Design review of a minibinder against a PaaI family thioesterase

The target was a PaaI family thioesterase from Myxococcota, possibly a single domain: MWIEDMQPKMSLFRLPYSAKLVGNPDTGVLHGGAITALLDGASGAAVFASLEEFVPIATLDLRIDYLRPAEPNRDVLARAHCYKMARNVAFTRAVAYHDDESNPIAHSVGTFMISTKTGSIK

The starting binder had 68 residues: HIKFRIKIVPDPDEMAESIYDTMVAAAGLSPEQRRELRRQLDEAAATGSVNAVMFVLRNLLRELEEEQ

In silico complex, binder last:
């Protein structure tokens, strides 16, 4: 998995197609868990890109709509946005796609815990 | 807007080396910026945390995009 962009409140990840990630060997379709990991990773990085200082973050919730299977032998991109930052929680949305974000494979909405020095979530 | 591709790996030393090589090639860093990046990546990698190394990349990207 590759990071290809990281901007304030935004990240872009790439999941290279790999036979190791195939869920259905008859079709070559990627395991749904691979798309989940991609969306979670990109979403966490978007939160990470938004932080003022280095602190631990953790996924609290990630809700994913799987719209269609990823095409065999194609990389999957994920673009994530952190659209709201509260003191201890960040909110994200992300899309997984091949070449066109308006034709997604999946999309997600997530919440992330942001640890603070004194208001700790442990 | 800098274009790059950096493989995310669990080994913080491997991650730091990949960031260094990629960003030196992609961003046109000054000799001072290269030395500071090397120092920050080495310090972060020594913590054993890939996330600490990744935060060095985040800080560099912010610095390069700021017009101040």
């Amino acid at each position: 998995m590759w990071i290809e962009d990281m901007q304030p409140k935004m990240s872009l990840f790439r999941l290279p197609y790999s036979a190791k990630l195939v869920g259905n060997p008859d079709t070559g379709v990627l395991h749904g868990g691979a798309i989940t990991a991609l969306l979670d990773g990109a979403s966490g990085a978007a939160v990470f890109a938004s932080l003022e200082e280095f602190v631990p973050i953790a996924t609290l919730d990630l809700r994913i709509d799987y719209l269609r299977p990823a095409e065999p032998n194609r990389d999957v991109l994920a673009r994530a946005h952190c659209y709201k930052m509260a003191r201890n929680v960040a909110f994200t949305r992300a899309v997984a796609y091949h070449d066109d974000e308006s034709n997604p494979i999946a999309h997600s909405v997530g919440t992330f815990m942001i640890s603070t020095k004194t208001g700790s979530i442990k | 807007h800098i274009k790059f591709r950096i493989k995310i790996v669990p080994d913080p030393d491997e991650m730091a080396e990949s960031i260094y090589d990629t960003m030196v090639a992609a961003a046109g860093l000054s000799p001072e910026q290269r030395r500071e990046l090397r120092r920050q990546l080495d310090e972060a990698a020594a913590t054993g945390s890939v996330n600490a190394v990744m935060f060095v990349l985040r800080n560099l990207l912010r610095e390069l995009e700021e017009e101040q």

The site comprised the target's N-terminal stretch (Met1 to Gln7), strand residues Phe13 and Arg14, and a helix end with its following loop (Phe48 to Phe54). The binder's N-terminal loop ran alongside the first stretch, while its third helix lay across target Ile3, Met6, Phe48 and Phe54. All structures and binding effects here were predicted by a model, and none was measured. Every swap refers to the binder, and the starting design was the first running best.

1. Arg5 to Tyr, Ile8 to Val and Met54 to Lys made predicted affinity much lower, leaving no reliable pose. Arg5 had formed a salt bridge with target Glu4, Ile8 had rested against target Trp2, Ile3 and Phe13, and Met54 against target Ile3 and Phe48. Losing an ion pair, shortening a hydrophobic side chain or putting charge in a nonpolar patch could each have hurt.

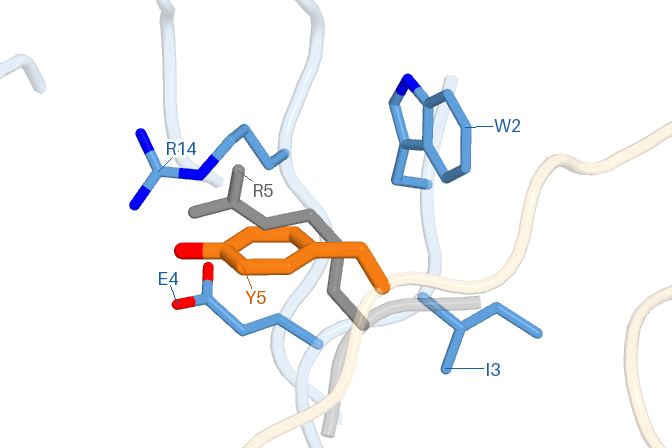
Arg5 to Tyr beside target Trp2, Ile3, Glu4 and Arg14, with the old side chain gray, the new one orange and target residues blue. Dashes in these pictures mark polar contacts in a single prediction; the description keeps to bonds found in a majority of the models.

2. With His1 to Tyr, Arg5 to Tyr and Ile8 to Arg, computed binding fell sharply and the binder's placement became uncertain. His1 had hydrogen-bonded to target Asp5 and Gln7. Tyr5 again could not supply the salt bridge, and a charged Arg8 probably suited its hydrophobic surroundings poorly.

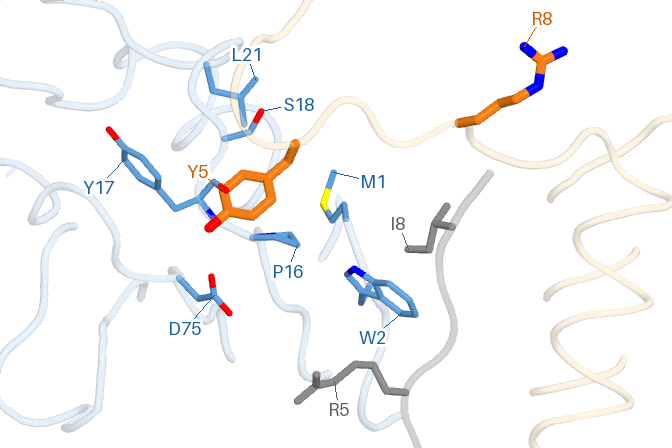
Arg5 to Tyr and Ile8 to Arg, overlaid on the earlier pose, with target Met1, Trp2, Pro16 and Tyr17.

3. Lys7 to Pro, Met54 to Ile and Arg58 to Lys left the modelled interaction about the same, and were not kept. Pro7 still touched target Trp2, and Ile54 traded target Phe48 for Met6. Lys58 retained the hydrogen bond to the target's Leu51 backbone but lost that to Ala49. Binder Arg62 gained a salt bridge with target Glu52, perhaps offsetting this and some lost packing.

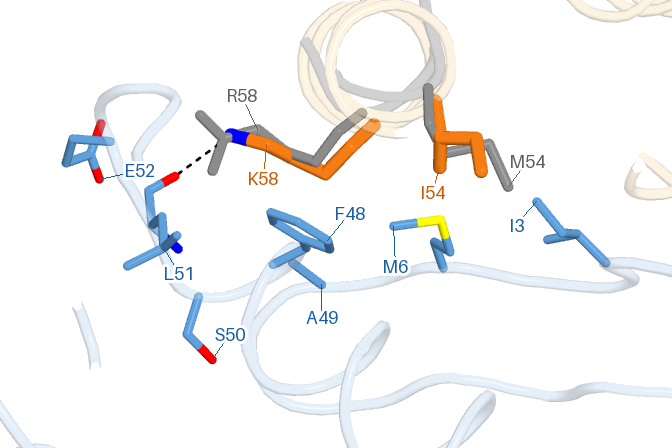
Arg58 to Lys and Met54 to Ile near target Ile3, Met6, Phe48, Ala49 and Leu51.

4. Phe55 to Ala and Arg58 to Tyr weakened the modelled interaction greatly, and no dependable complex emerged. Phe55 had covered target Phe48, Glu53 and Phe54, a surface too broad for alanine. Tyrosine was also unlikely to reproduce arginine's hydrogen bonds to the backbone at the target's helix end.

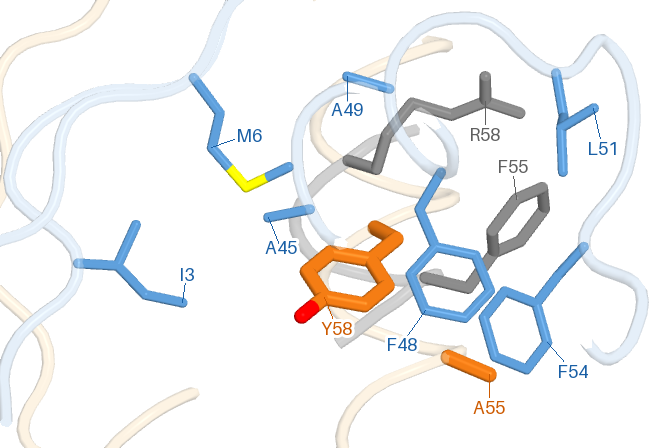
Arg58 to Tyr and Phe55 to Ala beside target Phe48, Ala49, Leu51 and Phe54.

5. Predicted affinity was lower with Lys7 to Arg and Phe55 to Met, and the pose was uncertain. Arg7 preserved the charge of the lysine that had touched target Trp2. The likelier cause was Met55, hydrophobic but lacking a flat ring to set against the target's phenylalanines.

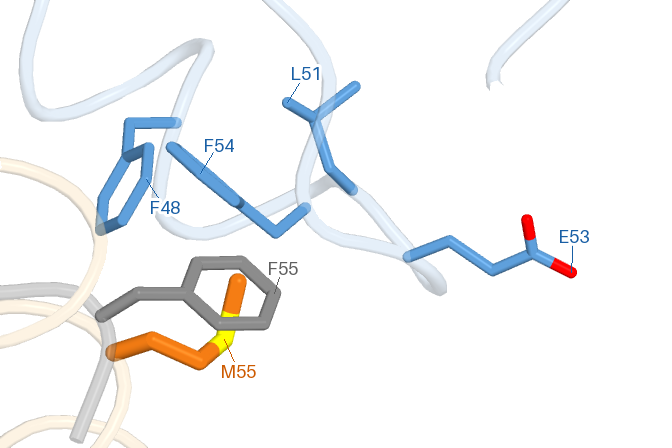
Phe55 to Met with target Phe48, Leu51, Glu53 and Phe54.

6. Phe4 to Asn and Phe55 to Ile sent computed binding far down, with no trustworthy pose. Binder Phe4 had lain along target Ile3, Glu4 and Asp5, and a small polar amide would cover less of them. Branched Ile55 may also have matched the aromatic patch poorly.

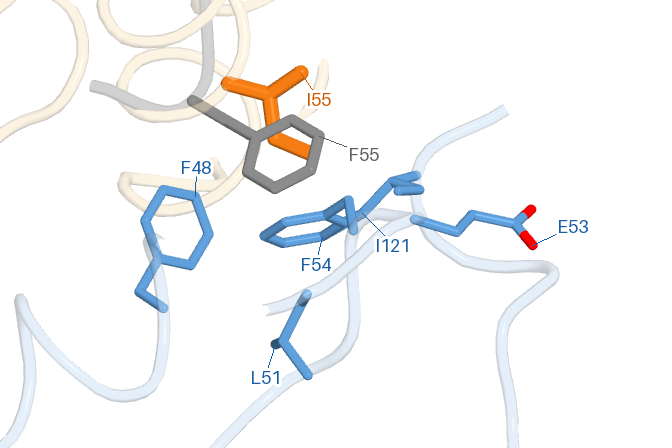
Phe55 to Ile near target Phe48, Leu51, Glu53 and Phe54.

7. Met15 to Phe and Glu67 to Gln raised predicted affinity, and this variant became the running best. Neither position held a steady target contact before or after, so the effect was presumably indirect. Binder Leu57 reached target Ile3, Met54 shifted from target Phe48 to Met6, and Arg58 gained a hydrogen bond to the target's Phe48 backbone.

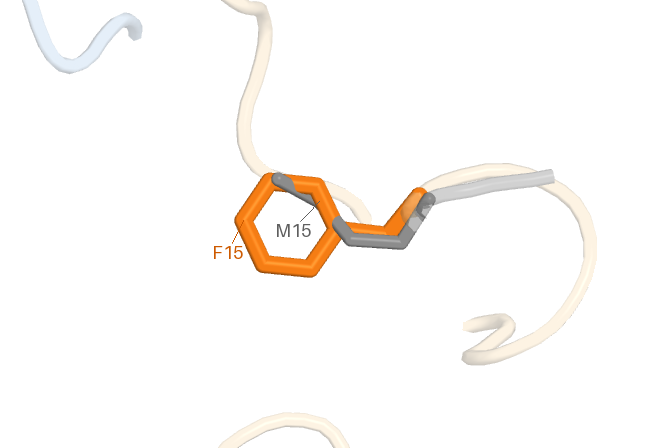
Met15 to Phe, with no target residue close enough to draw.

8. After Phe55 to Lys and Arg58 to His, the modelled interaction was much weaker and the binder had no settled placement. Lysine replaced the ring that had met target Leu51, Glu53 and Phe54. Histidine was probably too short to reach the target backbone as Arg58 had.

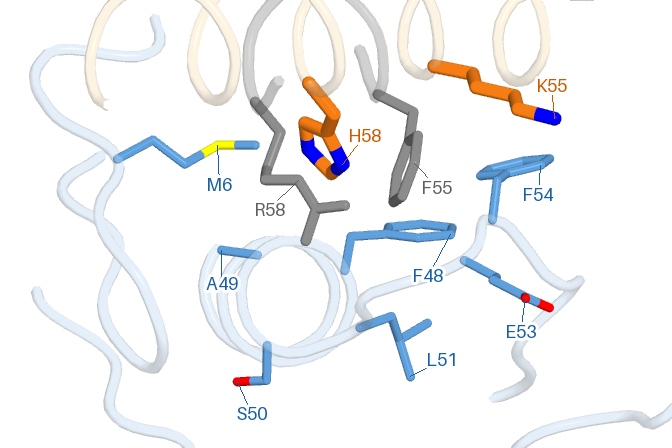
Arg58 to His and Phe55 to Lys with target Met6, Phe48, Leu51 and Phe54.

9. Lys7 to Trp, Ile8 to Tyr and Ala52 to Met lowered computed binding steeply, leaving no credible pose. All added bulk where the binder already touched the target: Lys7 at Trp2, Ile8 at Trp2, Ile3 and Phe13, and Ala52 at Phe54. Crowding was a plausible cause.

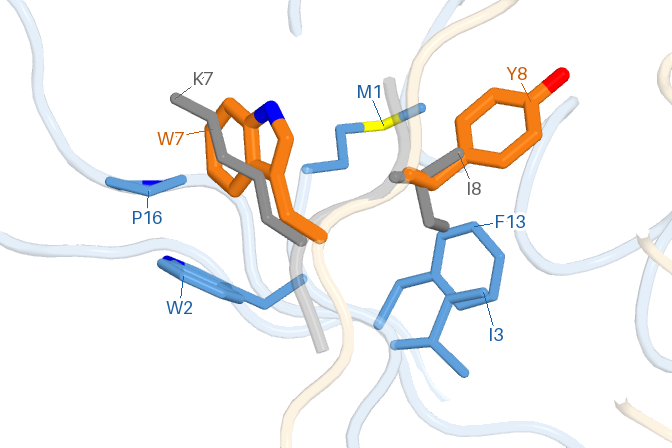
Ile8 to Tyr and Lys7 to Trp beside target Met1, Trp2, Ile3 and Phe13.

10. Lys7 to Phe, Ile8 to Leu and Glu65 to Leu gave a far lower predicted affinity and an unresolved pose. Glu65 had only grazed target Gln7, which pointed toward the loop swaps. Leucine is as large as isoleucine, so shape may have mattered at position 8, although Phe7 could also have been responsible.

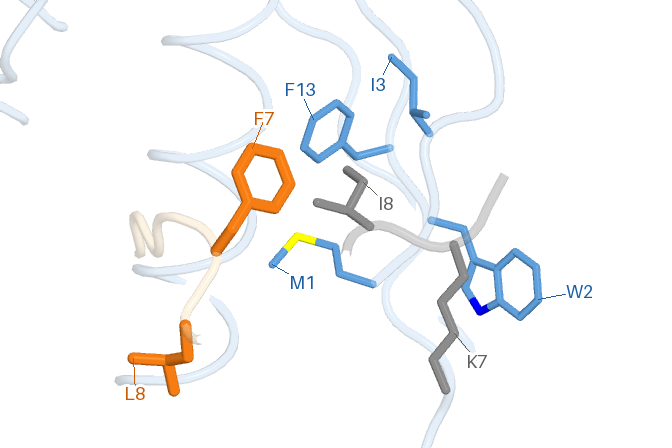
Ile8 to Leu and Lys7 to Phe, overlaid on the earlier pose, with target Met1, Trp2, Ile3 and Phe13.

11. With Gln40 to Asn, Asn51 to Asp and Met54 to Ile, the modelled interaction got stronger, giving a new running best. Position 40 stayed clear of the target, Asp51 still met target Phe48 and Phe54, and Ile54 still met target Met6. Binder Phe55 regained target Phe48, while Ile8 lost target Trp2 and Leu57 lost target Met6. These mixed changes did not clearly explain the gain.

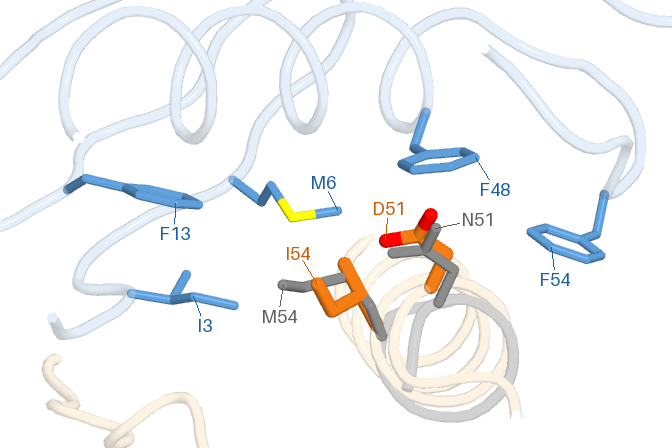
Asn51 to Asp and Met54 to Ile near target Ile3, Met6, Phe48 and Phe54.

12. Ile6 to Ala, Leu61 to Trp and Arg62 to Lys cut computed binding heavily, and no reliable complex remained. Ile6 had paired through its backbone with target Ile3, and alanine favors such extended conformations less. Tryptophan may have crowded target Met6, where Leu61 had sat, and lysine may have missed Arg62's hydrogen bond to the target's Ala49 backbone.

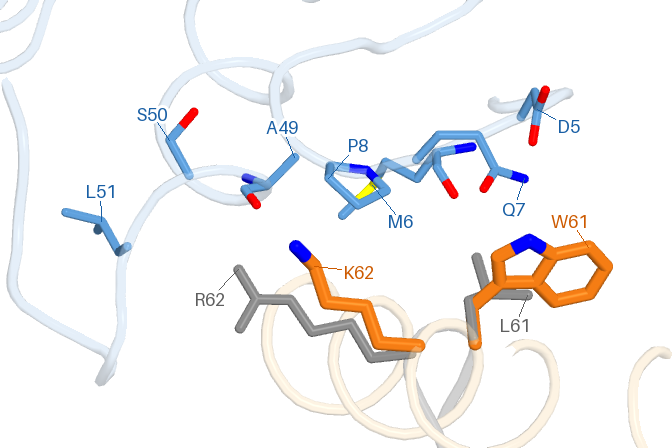
Leu61 to Trp and Arg62 to Lys, overlaid on the earlier pose, with target Met6, Gln7 and Ala49.

13. Predicted affinity was higher with Ile2 to Leu, Val9 to Ser and Glu65 to Ala, which joined the running best. None of the new residues steadily touched the target, and the faint contact with target Gln7 disappeared. Binder Ile8, Phe15 and Ile54 gained packing with target Trp2, Ile3 and Phe48, respectively. Better hydrophobic seating may have outweighed Arg58's lost hydrogen bond to target Ala49.

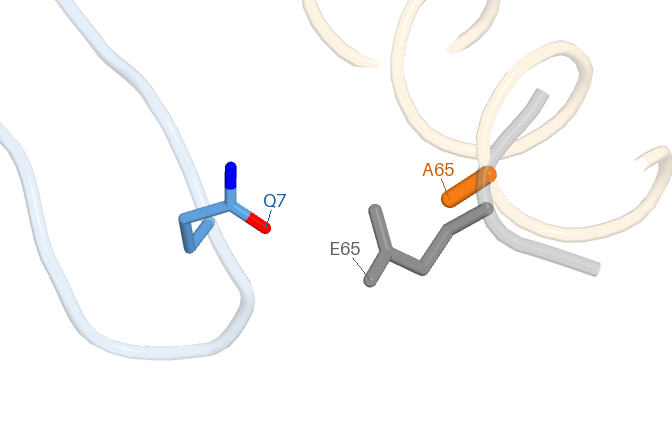
Glu65 to Ala beside target Gln7.

14. Glu36 to Asp and Arg58 to Lys brought computed binding down. Position 36 stayed off the interface. Lys58 kept the hydrogen bond to the target's Leu51 backbone but lost that to Phe48, and binder Ile54 slid from target Phe48 to Met6. As in variant 3, lysine bridged less backbone than arginine's forked tip, here without a new salt bridge that might have compensated.

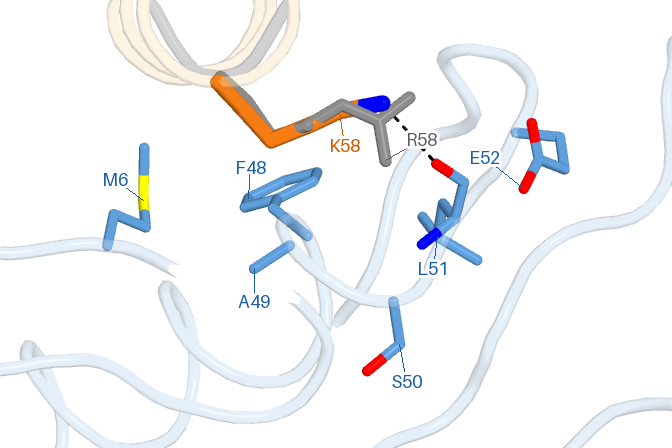
Arg58 to Lys with target Met6, Phe48, Ala49 and Leu51.

15. Leu57 to Phe and Leu61 to Asp made the modelled interaction far weaker, with no convincing pose. The leucines had touched target Ile3 and Met6, respectively. A larger ring may not have fitted, and a carboxylate against methionine would probably be costly to desolvate.

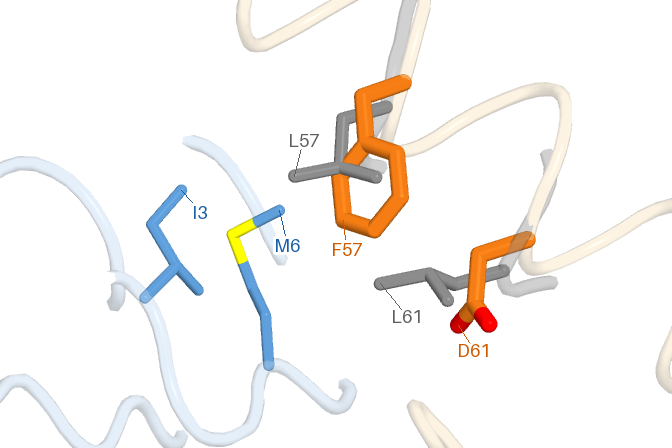
Leu57 to Phe and Leu61 to Asp beside target Ile3 and Met6.

16. Ala26 to Lys, Asp51 to Asn and Ala65 to Glu lowered predicted affinity. Lys26 made no steady contact, Asn51 kept the same neighbors, and Glu65 again brushed target Gln7. Binder Ile54 and Phe55 both lost target Phe48, which may explain the decline, though no single swap could be blamed.

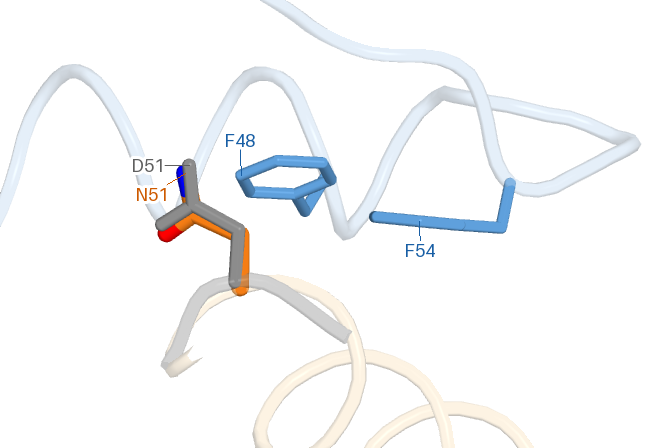
Asp51 to Asn with target Phe48 and Phe54.

The best design overall was variant 13, which also carried the swaps of variants 7 and 11. Its predicted affinity was far higher than the start's, and its interface was modelled confidently: HLKFRIKISPDPDEFAESIYDTMVAAAGLSPEQRRELRRNLDEAAATGSVDAVIFVLRNLLRELAEQQ

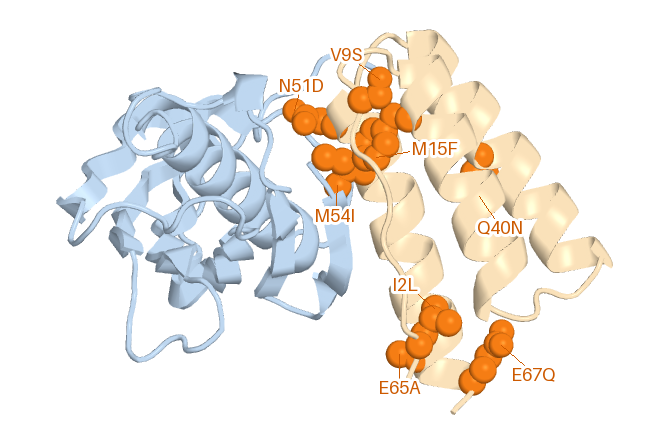
The final complex, with the target pale blue, the binder pale orange and side chains that differ from the start as orange spheres.

The predictions favored two anchors, although swaps always came in groups and individual preferences remained inferences. The first was an extended binder loop, with backbone hydrogen bonds from Ile6 to target Ile3 and from Ile8 to target Met1. It carried aromatic Phe4, positive Arg5 opposite target Glu4, and branched Ile8 against target Trp2, Ile3 and Phe13, with Phe15 nearby on target Ile3.

The second was the binder's third helix. It presented aromatic Phe55 to target Phe48 and Phe54, with compact Asp51 and Ala52 alongside, and aliphatic Ile54, Leu57 and Leu61 to target Phe48, Ile3 and Met6. Arg58 and Arg62 donated hydrogen bonds to the backbone at the target's helix end.

The models argued against replacing binder Ile8, Phe55 or Arg58, adding bulk at close contacts, or placing charge at positions 54 and 61. They favored keeping both anchors and making modest changes around them.